Reading the interface between a minibinder and a bacterial cupin

The target was a bacterial cupin, possibly one domain of a larger protein. Every structure and outcome described here came from computational prediction rather than from experiment.

Target sequence: MSKPIININELKFSEFGKGDKFKAGRADVSSGIGAKKLGYAVVRLQPGKRAWPYHSHYVAEEMFYVLEGKGTLRHADKEYPIQAGDFICSPADPDQPHQIINTSDKELSYIALSTVEHTDVFLYPDSDKYGVWHGKTRDPGDPGSFLVFARKDTAVDYWDGEAEE

Starting binder, 66 residues: GVEELLKKLEEMLSSGDFDDFEAWLIIFELKRQVKGNPKKQKIYDKLLKIYRQIMKELGKQEVIIY

The two are predicted to dock like this:
Amino acid sequence: MSKPIININELKFSEFGKGDKFKAGRADVSSGIGAKKLGYAVVRLQPGKRAWPYHSHYVAEEMFYVLEGKGTLRHADKEYPIQAGDFICSPADPDQPHQIINTSDKELSYIALSTVEHTDVFLYPDSDKYGVWHGKTRDPGDPGSFLVFARKDTAVDYWDGEAEE
Amino acid sequence: GVEELLKKLEEMLSSGDFDDFEAWLIIFELKRQVKGNPKKQKIYDKLLKIYRQIMKELGKQEVIIY
Repeated sequence: MSKPIININELKFSEFGKGDKFKAGRADVSSGIGAKKLGYAVVRLQPGKRAWPYHSHYVAEEMFYVLEGKGTLRHADKEYPIQAGDFICSPADPDQPHQIINTSDKELSYIALSTVEHTDVFLYPDSDKYGVWHGKTRDPGDPGSFLVFARKDTAVDYWDGEAEE
Repeated sequence: GVEELLKKLEEMLSSGDFDDFEAWLIIFELKRQVKGNPKKQKIYDKLLKIYRQIMKELGKQEVIIY
């Protein structure tokens, strides 16, 4: 049985990333202290890095809060300087993609928070792809769970493969 | 390829020092790629069982794309 409390100094960070630009330290907070409808984590970015690709959500609403440092927010094709104390909104809107980048020379840390959704669609403007998520739980082994990423240019006609005779 | 992803997942899970979001992504990609290959499916099923046990022990239920 877990307490509904954890101090940031108790968090265990893990690292993830790919290539030159994507590298982040992340510590899950929400699942370890009993959250149900909100997911949240602490993220740490070294200079020049970002955690996730630039993307938007159809369903999940997100908030970010800058704990320490400075950086740049990409949001809906504009760039904003951000600093410690800033609250950032990322609404459920395919036309409002977001990405936080550490454009400074020191570590940037922030809280990432999202509503927990059983279904979502993601758009990735930098790579012209989309993602589809569905699952009763976040267990990838559940038979009905589904996560796929695809290029937009692989779209087919609704009737393709259906009326071939 | 699929063999390299299976190896990566195995190394991640056996080390005990892995990011659950990264493992979650790899598992979904493998879920599709091992379909139709009984030998690869068996390896995947074993690794998935290990992943589930680790997540249960850590009390983790949510993996989120932020």

The binder's second helix lay along the target. Its F21 rested against target F16 and W52, L25 against target F149, and W24 and F28 against a patch including target W133, P140 and L147. Binder K31 hydrogen-bonded to the target loop around P140, which the third helix also touched. Binder D19 and D20 formed salt bridges with target R26. At the end of the binder's tail, Y66 sat among target strand residues, including G39, Y40, A41, A112 and S114.

1. The first design combined F18Y and E62D, which left predicted binding about the same. Binder position 18, in a loop, only grazed target S14 with either ring. In the tail, E62 had rested on target V116, while the shorter aspartate brushed several residues lightly. Both substitutions preserved the general chemistry, and neither was kept.

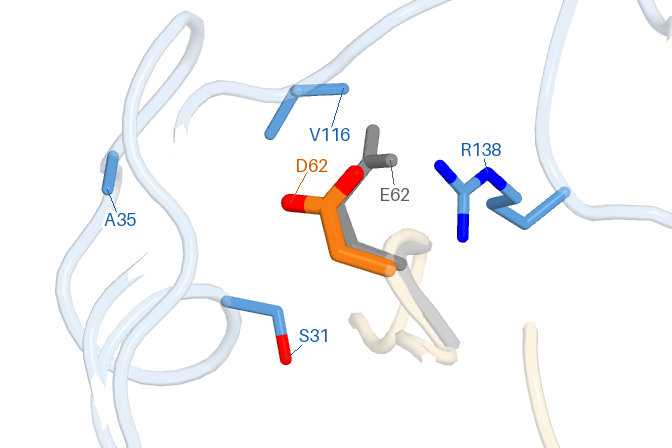
E62D is shown near target S31, V116 and R138, with the old side chain gray, the new one orange and target residues blue. Throughout, dashed lines are the polar contacts of just the one model drawn; the text goes by what most predictions agree on, which may be fewer bonds.

2. Y51A with Y66N was predicted to impair binding. Alanine in the third helix still touched target P140, as tyrosine had. Asparagine at the tail's end, however, lost the hydrogen bonds to the backbone of target G39 and Y40 and most of the ring's packing, contacting target W52, H55 and Y124 instead. Losing the well-enclosed ring seemed the likelier cause, though the pairing prevented a firm conclusion. The starting design remained the running best.

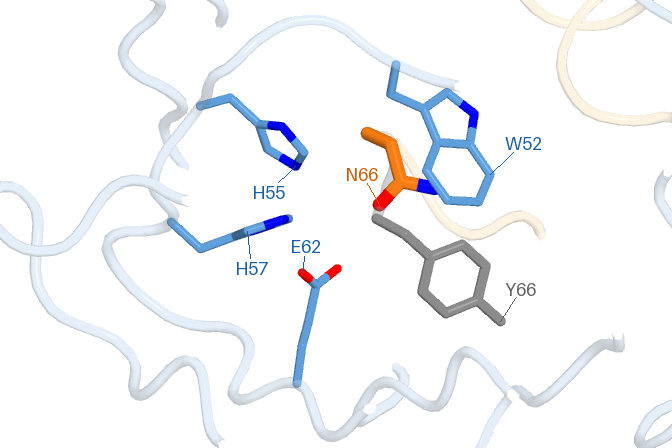
Y66N is shown with target W52, H55, H57 and E62, the old binder laid onto the new pose.

3. Together, R52K and I64R were predicted to improve binding. Lysine in the third helix retained the salt bridge to target D139 but gave up arginine's contacts with target G141. In the tail, R64 lay against target R138, whereas isoleucine had touched target G39. Arginines can stack despite their like charges, which may have helped. Elsewhere, binder D19 traded target S14 and R26 for the backbone of G17, binder E22 paired with target K18, and binder K60 hydrogen-bonded to target S14. The gain could not be assigned to either substitution, and both entered the running best.

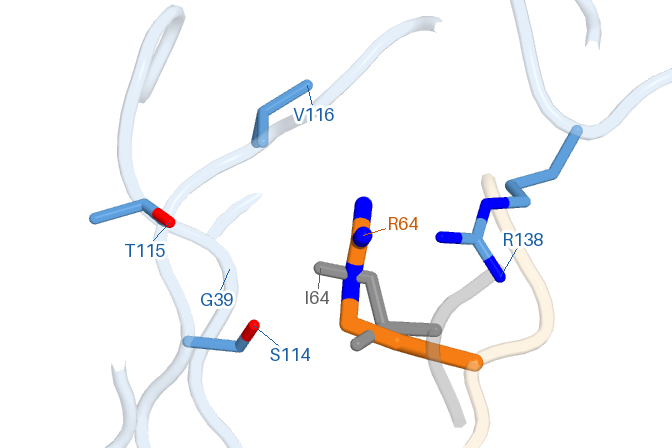
I64R is shown with target G39, S114, V116 and R138.

4. K52P and R64E were predicted to impair binding severely. The model could not place this binder reliably, so there were no new contacts to interpret. Proline removed the charge that had paired with target D139 and probably disturbed the third helix. Glutamate might have seemed a natural partner for target R138, but nothing here supported that idea. Both were discarded.

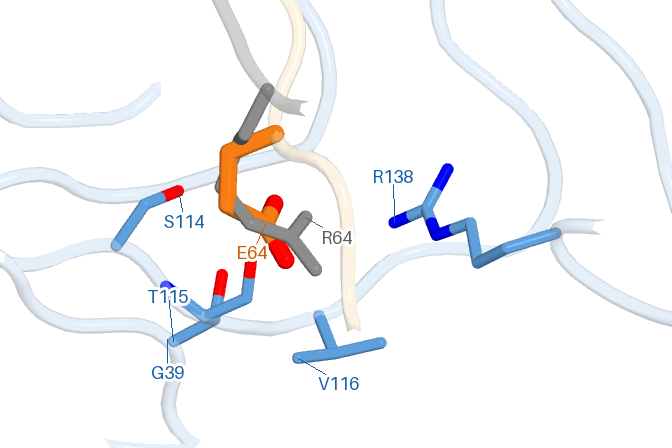
R64E is shown with target G39, S114, V116 and R138.

5. The next design, F21Y with K31R, was predicted to impair binding. Both sites lay on the second helix. R31 reproduced lysine's hydrogen bonds to target P140, D142 and S145, while Y21 stayed on target F16 but lost W52. Binder D19 returned to its starting partners, and binder E22 lost its salt bridge. The added hydroxyl may have suited the aromatic patch poorly, although a cost from arginine could not be excluded. The running best was unchanged.

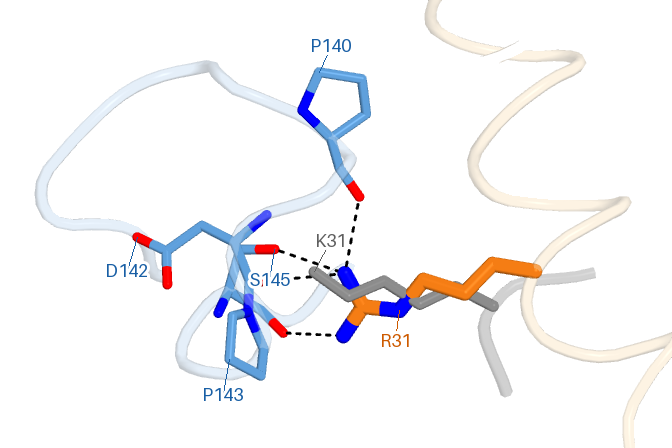
K31R is shown with target P140, D142, P143 and S145.

6. With Q61G and V63I, binding was predicted to improve. Neither new tail residue made much contact: G61 gave up glutamine's packing on target S31, and I63 only skimmed target R26 and R138. Between them, however, binder E62 gained backbone hydrogen bonds to target D28 and S31. Glycine permits backbone angles that other residues resist, so it may have let the tail settle, though its effect was not separated from isoleucine's. This design became the running best.

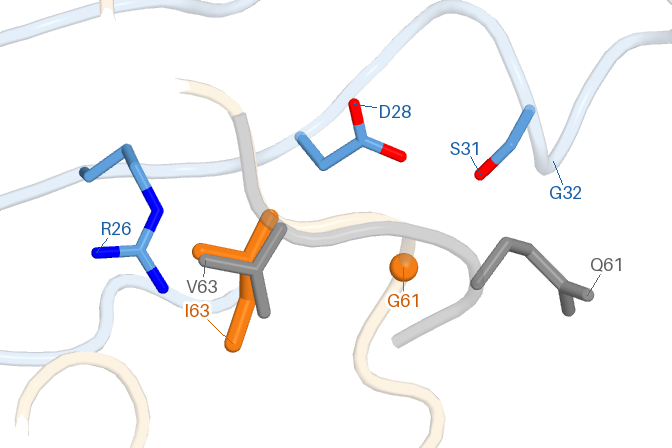
Q61G and V63I are shown with target R26, D28, S31 and G32.

7. K35P and P38E made no appreciable difference to predicted binding. Binder position 35 lay in the loop before the third helix and position 38 at that helix's start. Neither had lasting contact with the target before or after, which probably explained the tolerance. They were not carried forward.

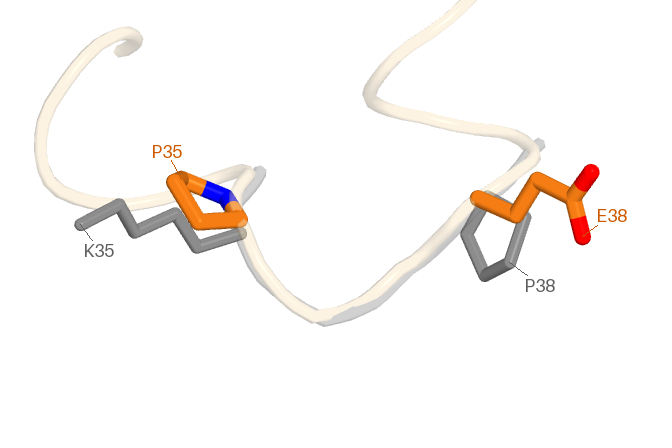
K35P and P38E are shown, with no target residue close enough to draw.

8. Pairing E62W with R64Q was predicted to impair binding greatly. Tryptophan lay against target V116 and R138, but the tail's backbone hydrogen bonds to target D28 and S31 disappeared. Q64 kept target G39 and reached S114 while losing R138, and binder Y66 lost its hold on target G39. The new packing apparently could not compensate for the disturbed tail, and both substitutions were dropped.

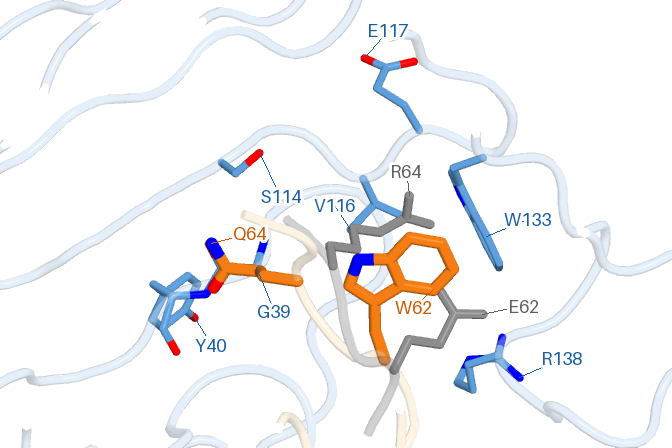
E62W and R64Q are shown with target G39, S114, V116 and R138, the old binder laid onto the new pose.

9. Predicted binding held roughly steady with I27S and D45K. On the second helix, serine still touched target P140, suggesting that isoleucine's bulk was not essential there. Binder position 45, on the third helix, made no consistent target contact with either charge. The running best stayed as it was.

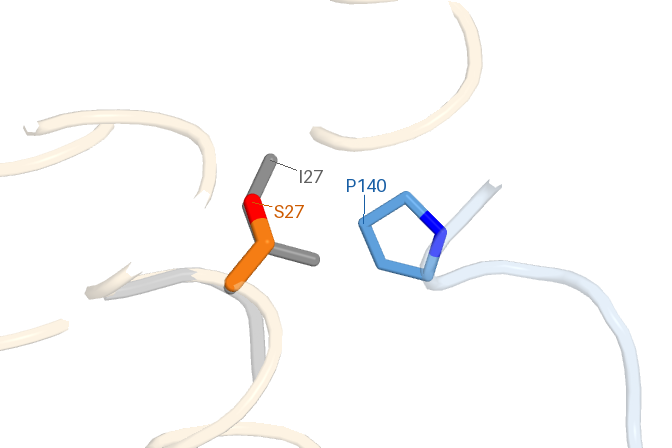
I27S is shown beside target P140.

10. K46E with Y51F was predicted to bind much like the running best. Both lay on the third helix, where position 46 remained clear of the target. Binder Y51 had only grazed target P140, and phenylalanine made no persistent contact, so the hydroxyl seemed to contribute little. Neither was adopted.

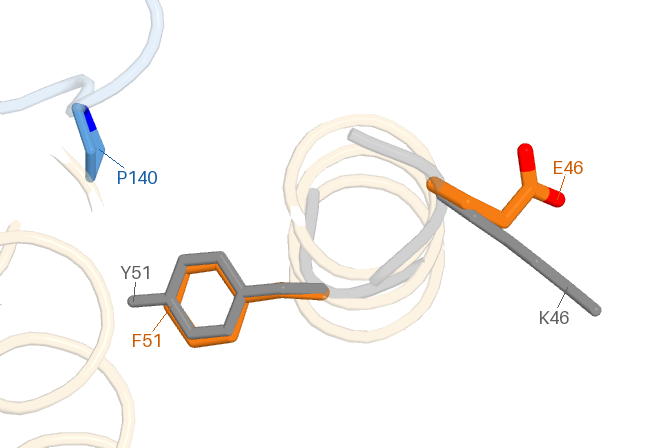
Y51F and K46E are shown with target P140.

11. K42R and I50K left the binding prediction essentially unchanged. These third-helix positions had no sustained target contact in either form, so even replacing a hydrophobic residue with a charged one had little to disturb at the interface. The running best was retained.

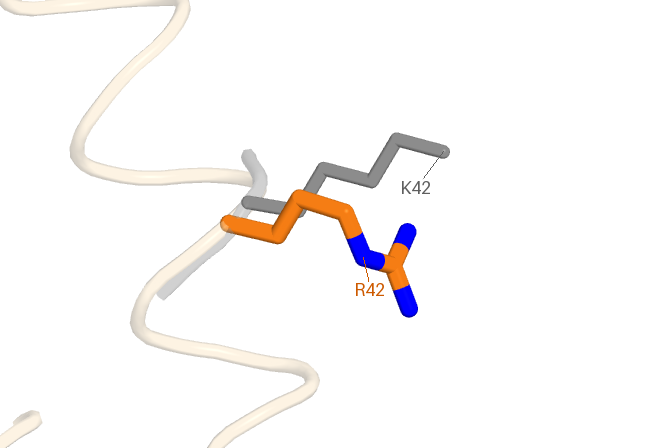
K42R is shown, with no target residue near enough to draw.

12. K31R, this time with R64K, was predicted to impair binding sharply. Binder R31 again preserved the hydrogen bonds to the target loop. K64 left target G39 and R138 for S114 and a salt bridge with the target's own E62. The binder shifted, and its F21 lost target F16. Positive charge alone may therefore have been insufficient at position 64, although K31R had also appeared in an earlier weaker design and could have shared the blame. Neither was kept.

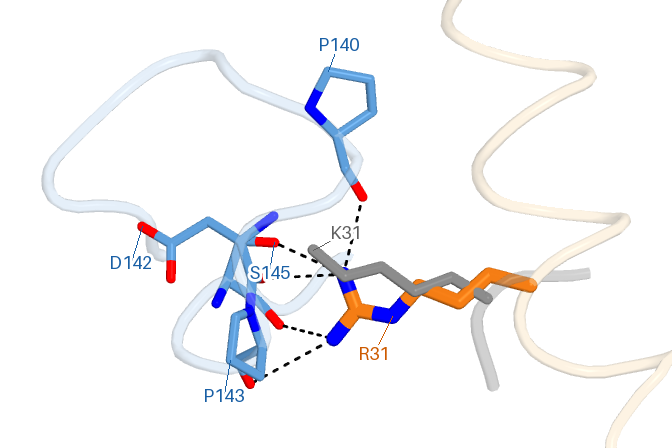
K31R is shown alongside target P140, D142, P143 and S145.

13. W24R and G61R were predicted to impair binding heavily. On the second helix, R24 kept the hydrogen bond to the backbone of target R138 and the contact with P140, but lost L147. In the tail, R61 made a backbone hydrogen bond to target S31. The binder moved, and its D20 lost the salt bridge to target R26. Putting charge on a hydrophobic patch and removing glycine's flexibility were both plausible costs. The design was set aside.

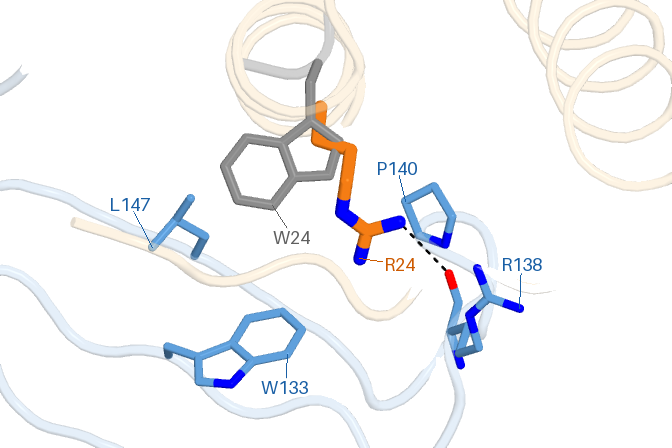
W24R is shown with target W133, R138, P140 and L147.

14. For K31H with L48K, the prediction was a large loss of binding. Binder H31 merely rested on target P140, without lysine's hydrogen bonds to the backbone of target P140, D142 and S145. Histidine, shorter and usually neutral, probably could not serve that cluster of acceptors. On the third helix, K48 lost leucine's contact with target G141, and the whole binder shifted. Both substitutions were rejected.

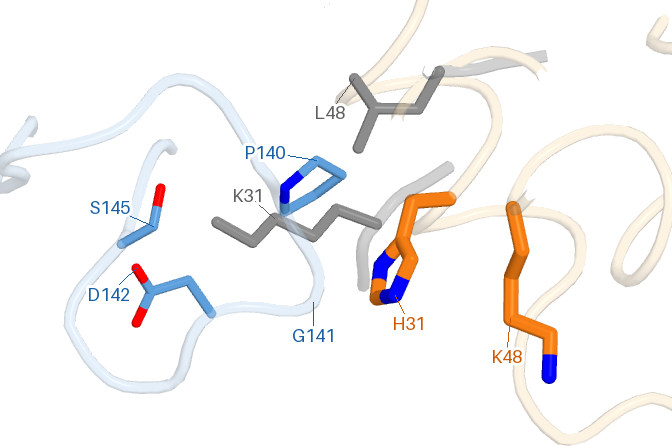
K31H and L48K are shown with target P140, G141, D142 and S145.

15. Combining F21Q and Y66F was predicted to impair binding substantially. Binder Q21 still touched target F16 but replaced ring packing on target W52 with a hydrogen bond. F66 stayed against target W52, A112 and S114, yet lost the hydrogen bonds to target G39 and Y40, along with some packing, as the binder repositioned. As with asparagine, this suggested that the site wanted tyrosine's ring and hydroxyl together, though F21Q may also have contributed. The running best stood.

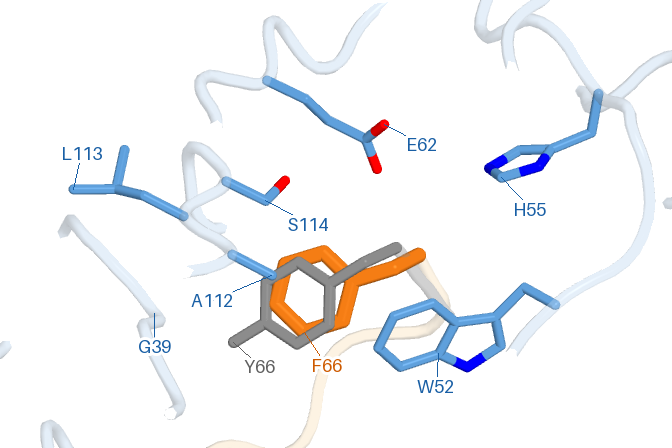
Y66F is shown with target G39, W52, H55, A112 and S114.

16. D20L and K52N were predicted to impair binding. On the second helix, L20 only brushed target S14, where aspartate had paired with target R26. On the third, N52 barely reached target D139. Each substitution removed a salt bridge, a likely reason for the decline, and binder F21 also lost target W52. Neither was carried forward.

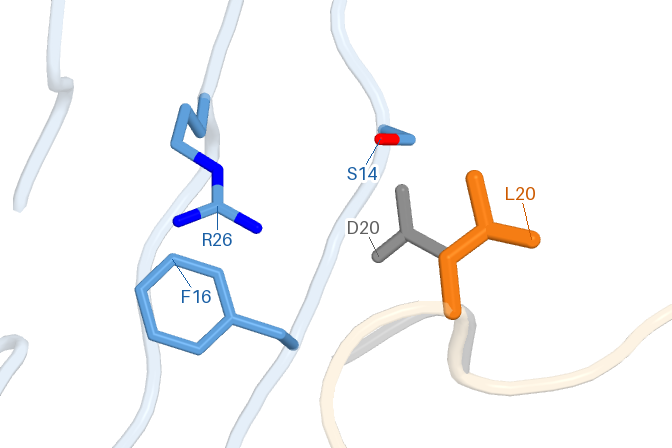
D20L is shown with target S14, F16 and R26.

The best design overall was design 6, which carried R52K, Q61G, V63I and I64R. It had a confidently modelled interface and was predicted to bind better than the start.

Final binder: GVEELLKKLEEMLSSGDFDDFEAWLIIFELKRQVKGNPKKQKIYDKLLKIYKQIMKELGKGEIRIY

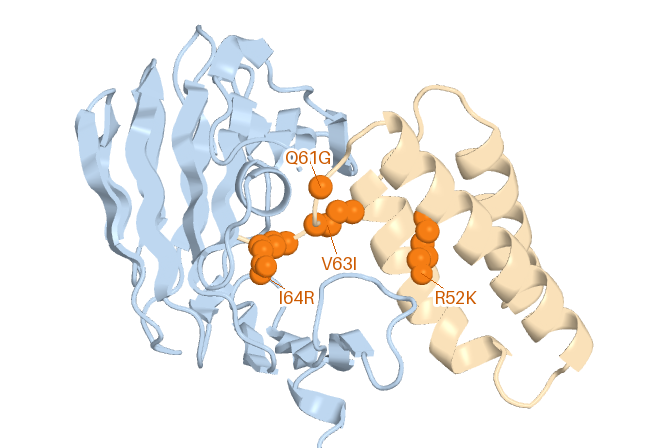
The whole final complex is shown with the target pale blue, the binder pale orange and side chains that differ from the start as orange spheres.

Because substitutions came in pairs, preferences at individual positions remained inferences. The predictions favored a hydrophobic face on the binder's second helix: F21 against target F16 and W52, W24 against target P140 and L147, and the untested L25 and F28 alongside. Around that face, they favored lysine at binder position 31 for the target loop's backbone, aspartate at 20 for target R26, leucine at 48 against target G141, and a positive side chain at 52 for target D139.

In the binder's tail, they favored G61 and I63 flanking E62, whose backbone bonded to target D28 and S31, followed by arginine at 64 against target R138 and tyrosine at 66 reaching the backbone of target G39 and Y40. Binder positions 18, 27, 35, 38, 42, 45, 46, 50 and 51 tolerated some change. The predictions argued against adding polarity at 21 or 24, removing the salt bridges, placing proline within the third helix, putting bulky residues at 61 or 62, or replacing K31, R64 or Y66, even with close chemical relatives.